The target was the ERAP1_C domain-containing protein from Rhabditida.

Target sequence: MLRSLILGRLAKAGHKPTIEKALAKFAEHVEQKTDLHPDLRQMIYGVVARNAGRDGVQKLQKIFETCGFSEVERNALTAMGQATDPEILAEVYDYAVLKDKVRSQDLITLFAGATATPIGQDFVWEFYQKHLDILIKKFGTVNSSLFQYCLKFAGSQQSSSEFVEKYEVGV

Starting binder sequence: SELRQFAIKTMLIFEQVFGGGSEQFVEFVRRFLKLNMELKGQPEVAKEKLRKFAIDFLKENGKSPEIVEKVRKILLEL

Every structure described here, and every gain, loss or lack of change in binding, is a computational estimate rather than a measurement.

## Step 1: Position 11

The edit p.Met11Leu left predicted affinity essentially unchanged. In the binder's first helix, Met11 had rested against the target's Trp125, whereas the shorter, branched leucine touched the target's Phe147. One hydrophobic contact apparently substituted for another, and the starting design remained the reference.

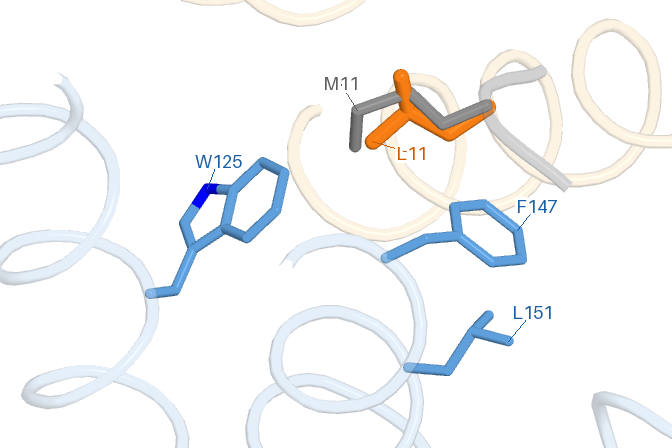
The edit p.Met11Leu near Trp125, Phe147 and Leu151, with the old side chain in gray, the new one in orange and target residues in blue. Dashes in these pictures mark polar contacts in a single prediction; the discussion ignores those that don't recur across predictions.

## Step 2: Position 33

With p.Leu33Val, the design was more likely to bind, by the model. Leu33, in the binder's second helix, had leaned on the target's Trp125 and Gln129. Valine kept Gln129 and exchanged Trp125 for Leu132, while the binder's Met37 lost touch with the target's Lys130.

Valine is hydrophobic like leucine but one carbon smaller, which may have let the helix sit more comfortably against the target. This design became the reference.

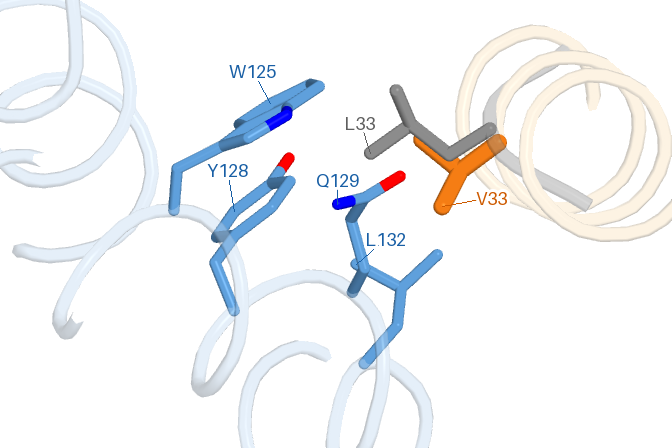
The edit p.Leu33Val with the target's Trp125, Tyr128, Gln129 and Leu132.

## Step 3: Position 12

No appreciable change in affinity was expected from p.Leu12Ile. Isoleucine preserved this first-helix position's contact with the target's Phe163 and added Leu151. Elsewhere, the binder's Glu77 gained a hydrogen bond to the target's Tyr167, but Ile13 and Gln16 lost their contacts with that residue, and the binder's Glu15 stopped packing against the target's Gln148. The gains and losses seemed to cancel, and the edit was not kept.

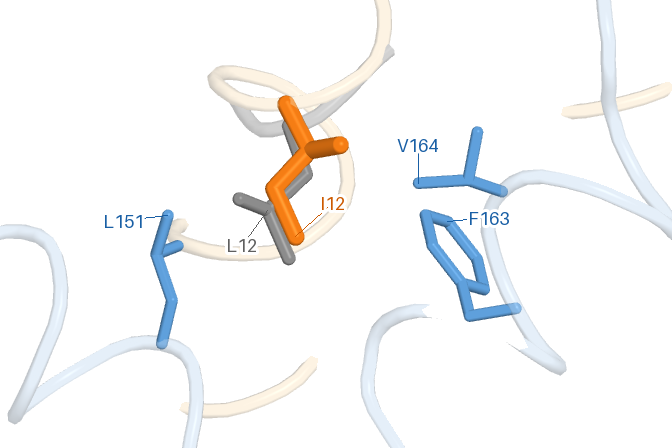
The edit p.Leu12Ile beside the target's Leu151, Phe163 and Val164.

## Step 4: Positions 13, 37 and 74

The combination p.Ile13Ala + p.Met37Glu + p.Ile74Lys was expected to reduce affinity sharply. The binder's Ile13 had touched the target's Phe163 and Tyr167, and Ile74, in the fourth helix, had also touched Tyr167. Neither replacement held a steady contact. In the second helix, Glu37 only grazed the target's Gln129, where methionine had packed.

The binder's Lys9 and Leu12 also lost Phe163, and Gln16 lost its hydrogen bond to the Tyr167 backbone. Replacing three hydrophobic side chains with small or charged ones probably stripped too much packing at once, though no single edit could be blamed. The reference stood.

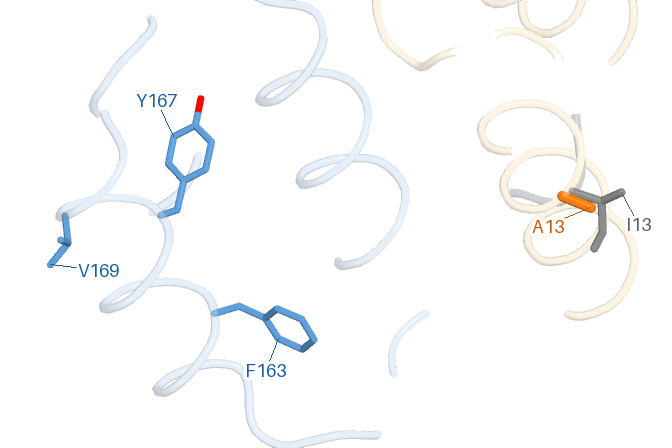
The edit p.Ile13Ala with the target's Phe163, Tyr167 and Val169.

## Step 5: Position 9

By the model, p.Lys9His made binding neither more nor less likely. The histidine ring, in the first helix, lay against the target's Phe163 as lysine had, and the binder's Leu78 picked up a contact with the same residue. That addition brought no evident benefit, so Lys9 stayed.

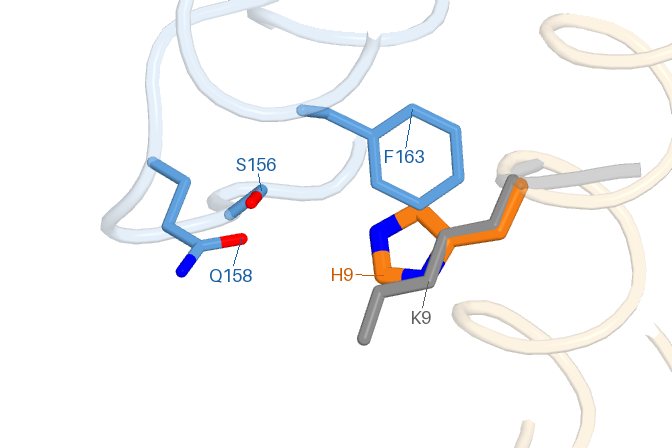
The edit p.Lys9His near the target's Ser156, Gln158 and Phe163.

## Step 6: Position 9 again

Predicted affinity also held steady with p.Lys9Ser. Even this small polar side chain maintained the contact with the target's Phe163. Together with the histidine result, this suggested that the position needed neither lysine's length nor its charge. The reference was unchanged.

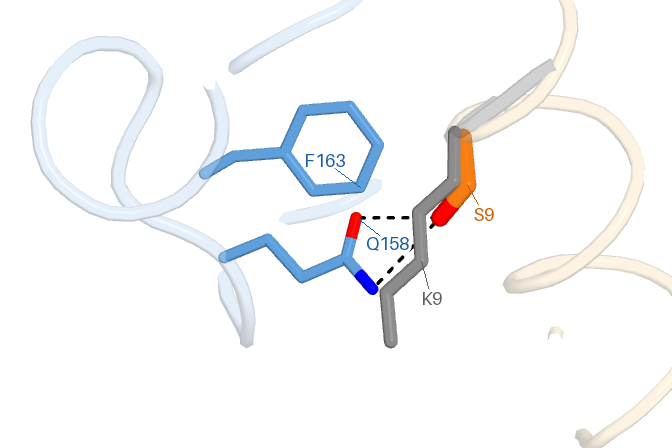
The edit p.Lys9Ser near the target's Gln158 and Phe163.

## Step 7: Position 30

The edit p.Arg30His made the design less likely to bind, by the model. From the binder's second helix, Arg30 had formed a salt bridge with the target's Asp133 and packed against Ile136. Histidine kept Ile136 and added Leu132, but offered Asp133 only a hydrogen bond.

The binder's Lys34 formed its own salt bridge to Asp133 and Val26 reached the target's Gly140, while the binder's Val17 and Val29 lost Val171 and Leu132, respectively. A short, mostly neutral histidine was probably a poor substitute for arginine's long, charged side chain, even with a neighbor helping. Arg30 was retained.

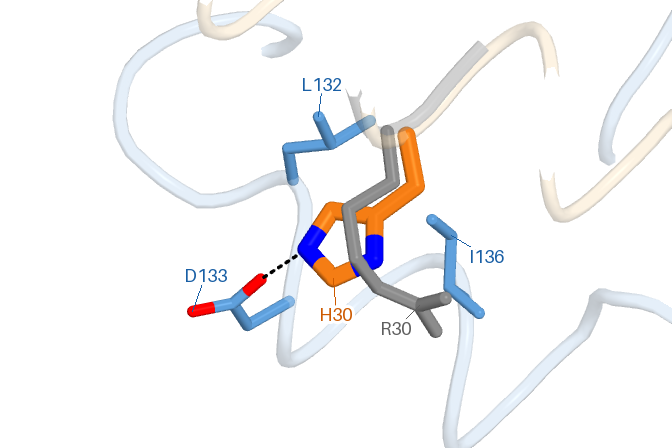
The edit p.Arg30His with the target's Leu132, Asp133 and Ile136.

## Step 8: Positions 17, 30 and 77

A reduction in affinity was expected for p.Val17Ala + p.Arg30Lys + p.Glu77Leu. The binder's Lys30 still touched the target's Ile136 but, despite its positive charge, made no salt bridge with Asp133. Shrinking Val17 in the first helix removed packing against the target's loop residues Val169 and Val171, leaving only a faint touch on the latter. Leu77, in the fourth helix, lost glutamate's marginal contact with the target's Tyr167.

The binder's Ile8, Gln16 and Val71 each shed a contact too. Either the missing salt bridge or the thinner loop packing could have contributed, and none of the edits was kept.

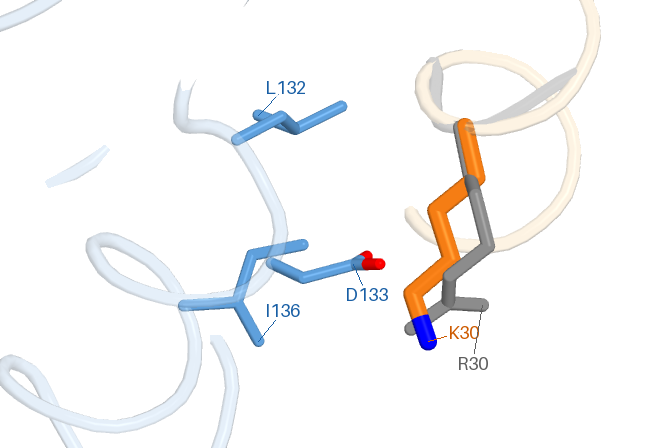
The edit p.Arg30Lys with the target's Leu132, Asp133 and Ile136.

## Step 9: Positions 12, 22 and 30

The design carrying p.Leu12Ile + p.Ser22Glu + p.Arg30Phe was far less likely to bind, by the model. The binder's Phe30 packed against the target's Leu132 and Ile136, but its nonpolar ring could not pair with Asp133. Ile12 still met the target's Phe163, while Glu22, in a binder loop, gave up serine's glancing contact with the target's Val142. The binder's Val17 also lost Val171.

Since p.Leu12Ile had been neutral alone, the lost salt bridge was a natural suspect, although Glu22 or the combination could also have mattered. The reference remained in place.

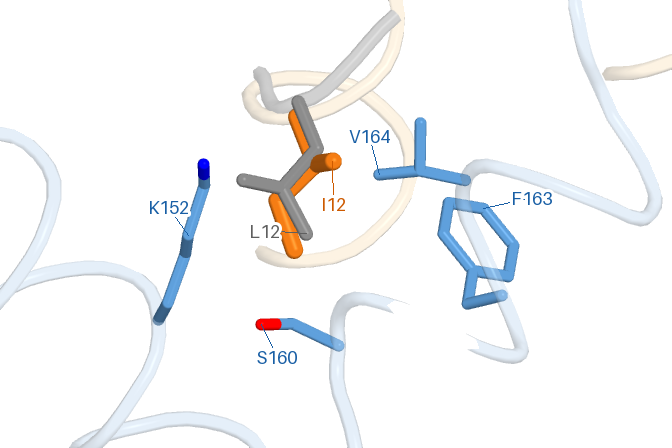
The edit p.Leu12Ile among the target's Lys152, Ser160, Phe163 and Val164.

## Step 10: Positions 9, 30 and 33

Together, p.Lys9Trp + p.Arg30Met + p.Val33Asn were expected to reduce affinity. The binder's Trp9 kept the contact with the target's Phe163. Met30 preserved packing against the target's Ile136 but lost the Asp133 salt bridge. Asn33 retained both of valine's partners and added hydrogen bonds to the side chain and backbone of the target's Gln129.

Meanwhile, the binder's Ile8, Ile13 and Val17 lost Ala154, Tyr167 and Val169, respectively. New hydrogen bonds must repay the cost of removing water from polar groups, and these apparently did not offset the losses. The set was discarded.

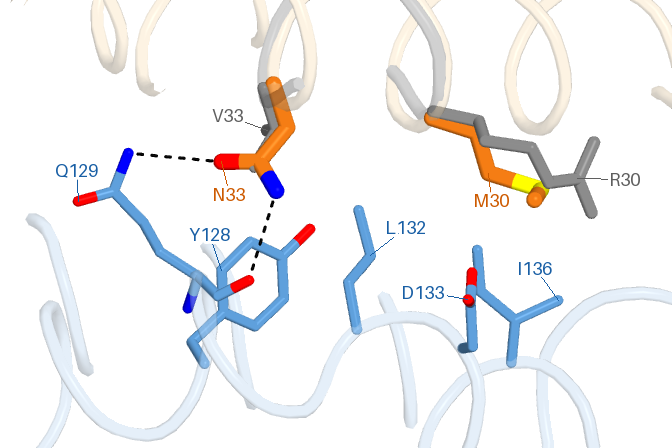
The edits p.Val33Asn + p.Arg30Met with the target's Tyr128, Gln129, Leu132, Asp133 and Ile136.

## Step 11: Positions 11, 13 and 15

The first-helix edits p.Met11Gln + p.Ile13Leu + p.Glu15Phe were expected to enhance affinity. In the reference, the binder's Met11 had touched the target's Trp125 and Leu151. Glutamine, similar in length but tipped with an amide, kept Leu151 and both packed against and hydrogen-bonded to the target's Tyr128. Phe15 gave up glutamate's hydrogen bond to the target's Gln148 and laid its broad ring against Gln148 and Ser144.

Leu13 lost isoleucine's contacts with the target's Phe163 and Tyr167 and merely brushed Val169. The binder's Gln16 and Val17 also lost contacts with the target's terminal loop. A closer fit around Tyr128 and Gln148 plausibly outweighed these losses, but the edits were not tested separately. All three entered the new reference.

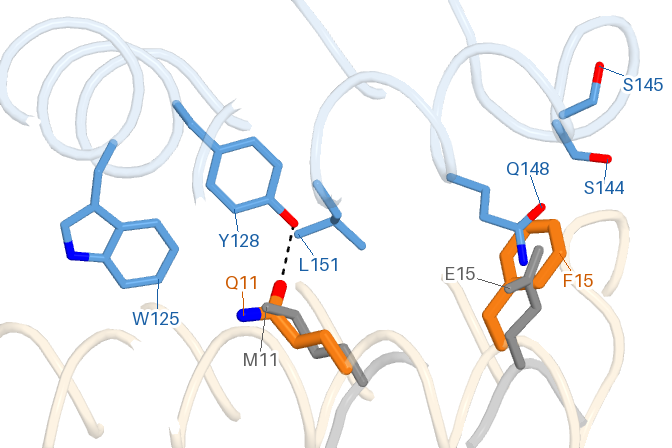
The edits p.Met11Gln + p.Glu15Phe with the target's Trp125, Tyr128, Ser144, Ser145, Gln148 and Leu151.

## Step 12: Positions 8, 11 and 67

Binding became much less likely, by the model, with p.Ile8Tyr + p.Gln11Met + p.Ile67Ala. In the first helix, Ile8 had nestled among the target's Trp125, Leu151, Ala154 and Gly155. The bulkier tyrosine reached Lys152 but lost Trp125 and Ala154, suggesting a poor match in shape.

The binder's Met11 returned to Trp125 and gave up the Tyr128 hydrogen bond. Ala67, in the fourth helix, lost only faint contacts with the end of the target chain, although it might also have loosened the binder's own packing. None of these edits was carried forward.

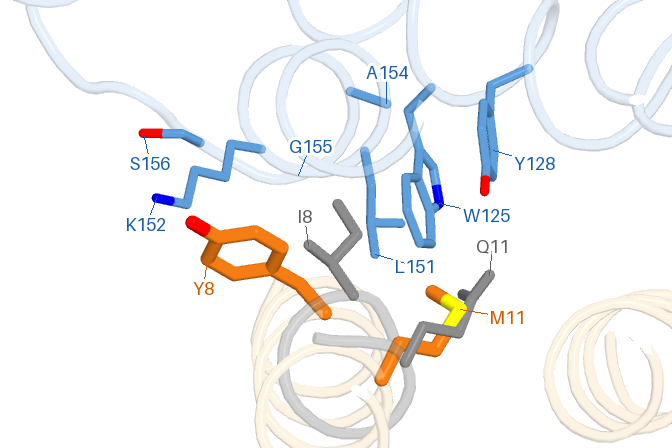
The edits p.Ile8Tyr + p.Gln11Met with the target's Trp125, Tyr128, Leu151, Lys152, Ala154, Gly155 and Ser156.

## Step 13: Position 70

The edit p.Lys70Phe had little effect on predicted affinity. Lys70, in the binder's fourth helix, had only skimmed the target's Val169 and Gly170, and phenylalanine found no lasting partner. There seemed to be little to gain or lose at this edge of the interface, and lysine stayed.

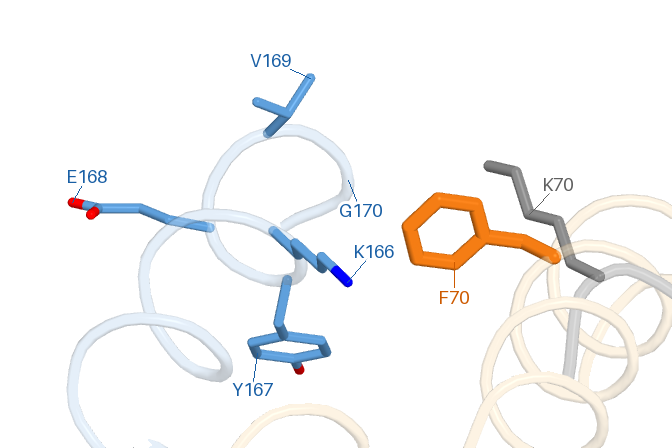
The edit p.Lys70Phe near the target's Lys166, Tyr167, Glu168, Val169 and Gly170.

## Step 14: Positions 5, 11 and 33

A large drop in affinity was expected from p.Gln5Met + p.Gln11Met + p.Val33Leu. In the first helix, Gln5 had hydrogen-bonded to the backbone of the target's Gly155, which methionine could only rest against. Met11 again lacked the bond to the target's Tyr128.

The restored Leu33 touched more of the target than valine had, adding Trp125 and Tyr128, and the binder's Gln16 and Arg30 also gained contacts. Extra contacts evidently did not guarantee a better fit. The two missing hydrogen bonds and the return to leucine, already less favored in step 2, may all have contributed. The reference was retained.

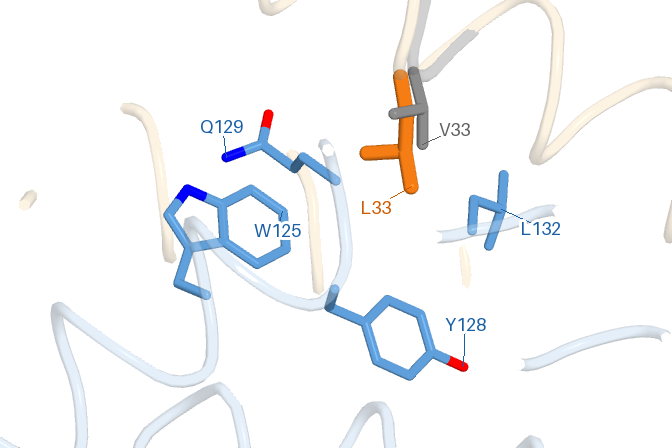
The edit p.Val33Leu with the target's Trp125, Tyr128, Gln129 and Leu132.

## Step 15: Positions 8, 13 and 70

By the model, p.Ile8Leu + p.Leu13Trp + p.Lys70Leu left the design far less likely to bind. The binder's Leu8 kept the target's Leu151 and Gly155 but lost Trp125 and Ala154, just as tyrosine had. Trp13 and Leu70 made no stable contacts, where their predecessors had made only marginal ones.

Leucine and isoleucine differ only in branching, so position 8 may have required a precise shape, though the bulky Trp13 could also have done harm. The edits were dropped.

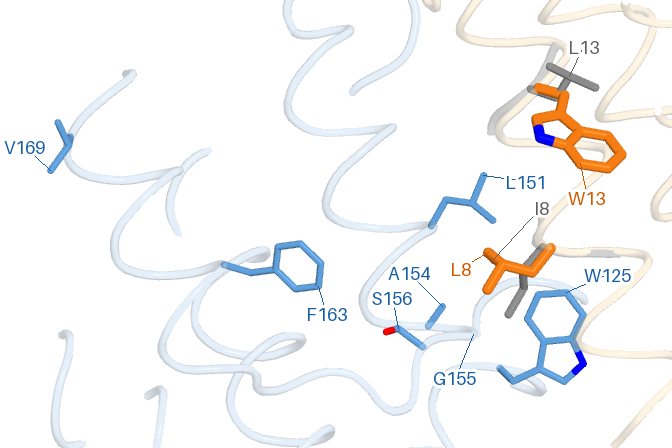
The edits p.Ile8Leu + p.Leu13Trp with the target's Trp125, Leu151, Ala154, Gly155, Ser156, Phe163 and Val169.

## Step 16: Positions 4, 8 and 15

The set p.Arg4Gln + p.Ile8Met + p.Phe15Leu was expected to reduce affinity greatly. Near the start of the first helix, Arg4 had formed a salt bridge with the target's Asp122 and a hydrogen bond to the Gln121 backbone. Neutral glutamine lost both, keeping only the packing against Trp125. The binder's Met8 lost the target's Ala154, and the smaller Leu15 kept Gln148 but lost Ser144.

The binder's Leu12 traded the target's Lys152 for Ser160, while Leu13 and Gln16 gained Phe163 and Glu168. These shifts apparently could not make up for losses at three points along the helix, and the reference stood.

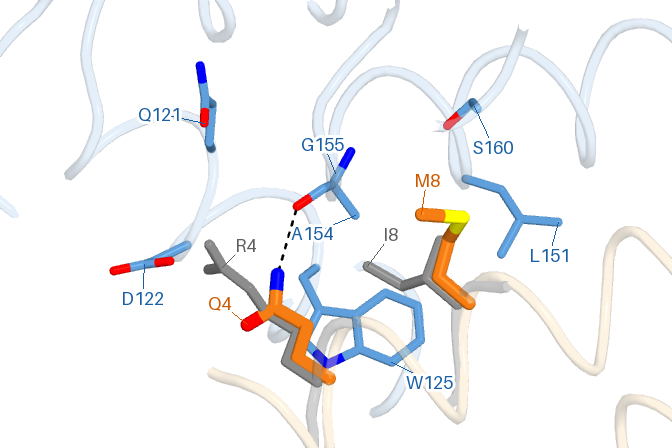
The edits p.Ile8Met + p.Arg4Gln with the target's Gln121, Asp122, Trp125, Leu151, Ala154, Gly155 and Ser160.

## The resulting design

The best design was the one from step 11, carrying p.Met11Gln + p.Ile13Leu + p.Glu15Phe + p.Leu33Val. By the model, it was far more likely to bind than the starting design, and its interface was predicted with confidence.

Final binder sequence: SELRQFAIKTQLLFFQVFGGGSEQFVEFVRRFVKLNMELKGQPEVAKEKLRKFAIDFLKENGKSPEIVEKVRKILLEL

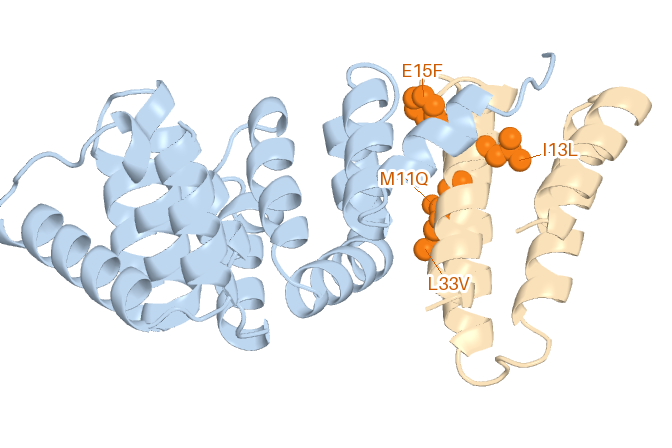
The whole final complex, with the target in pale blue, the binder in pale orange and the side chains that differ from the start as orange spheres.

## What this target wants

The predictions favored an interface carried mainly by the binder's first two helices. In the first, they favored Arg4 against the target's Asp122, branched Ile8 between Trp125 and Ala154, hydrogen-bonding Gln5 and Gln11 at Gly155 and Tyr128, and aromatic Phe15 over Ser144 and Gln148. Those preferences all came from combined edits, so the weight of each remained uncertain.

In the second helix, single edits gave firmer support for a compact valine at position 33, against the target's Gln129 and Leu132, and for arginine at position 30, paired with Asp133. Binder positions 9 and 70 tolerated the single edits tried, and position 12 accepted either leucine or isoleucine.

The predictions argued against replacing Arg30, even with lysine, against reshaping Ile8, and against removing several hydrophobic contacts at once. They also discouraged trading well-placed salt bridges and hydrogen bonds for more nonpolar surface.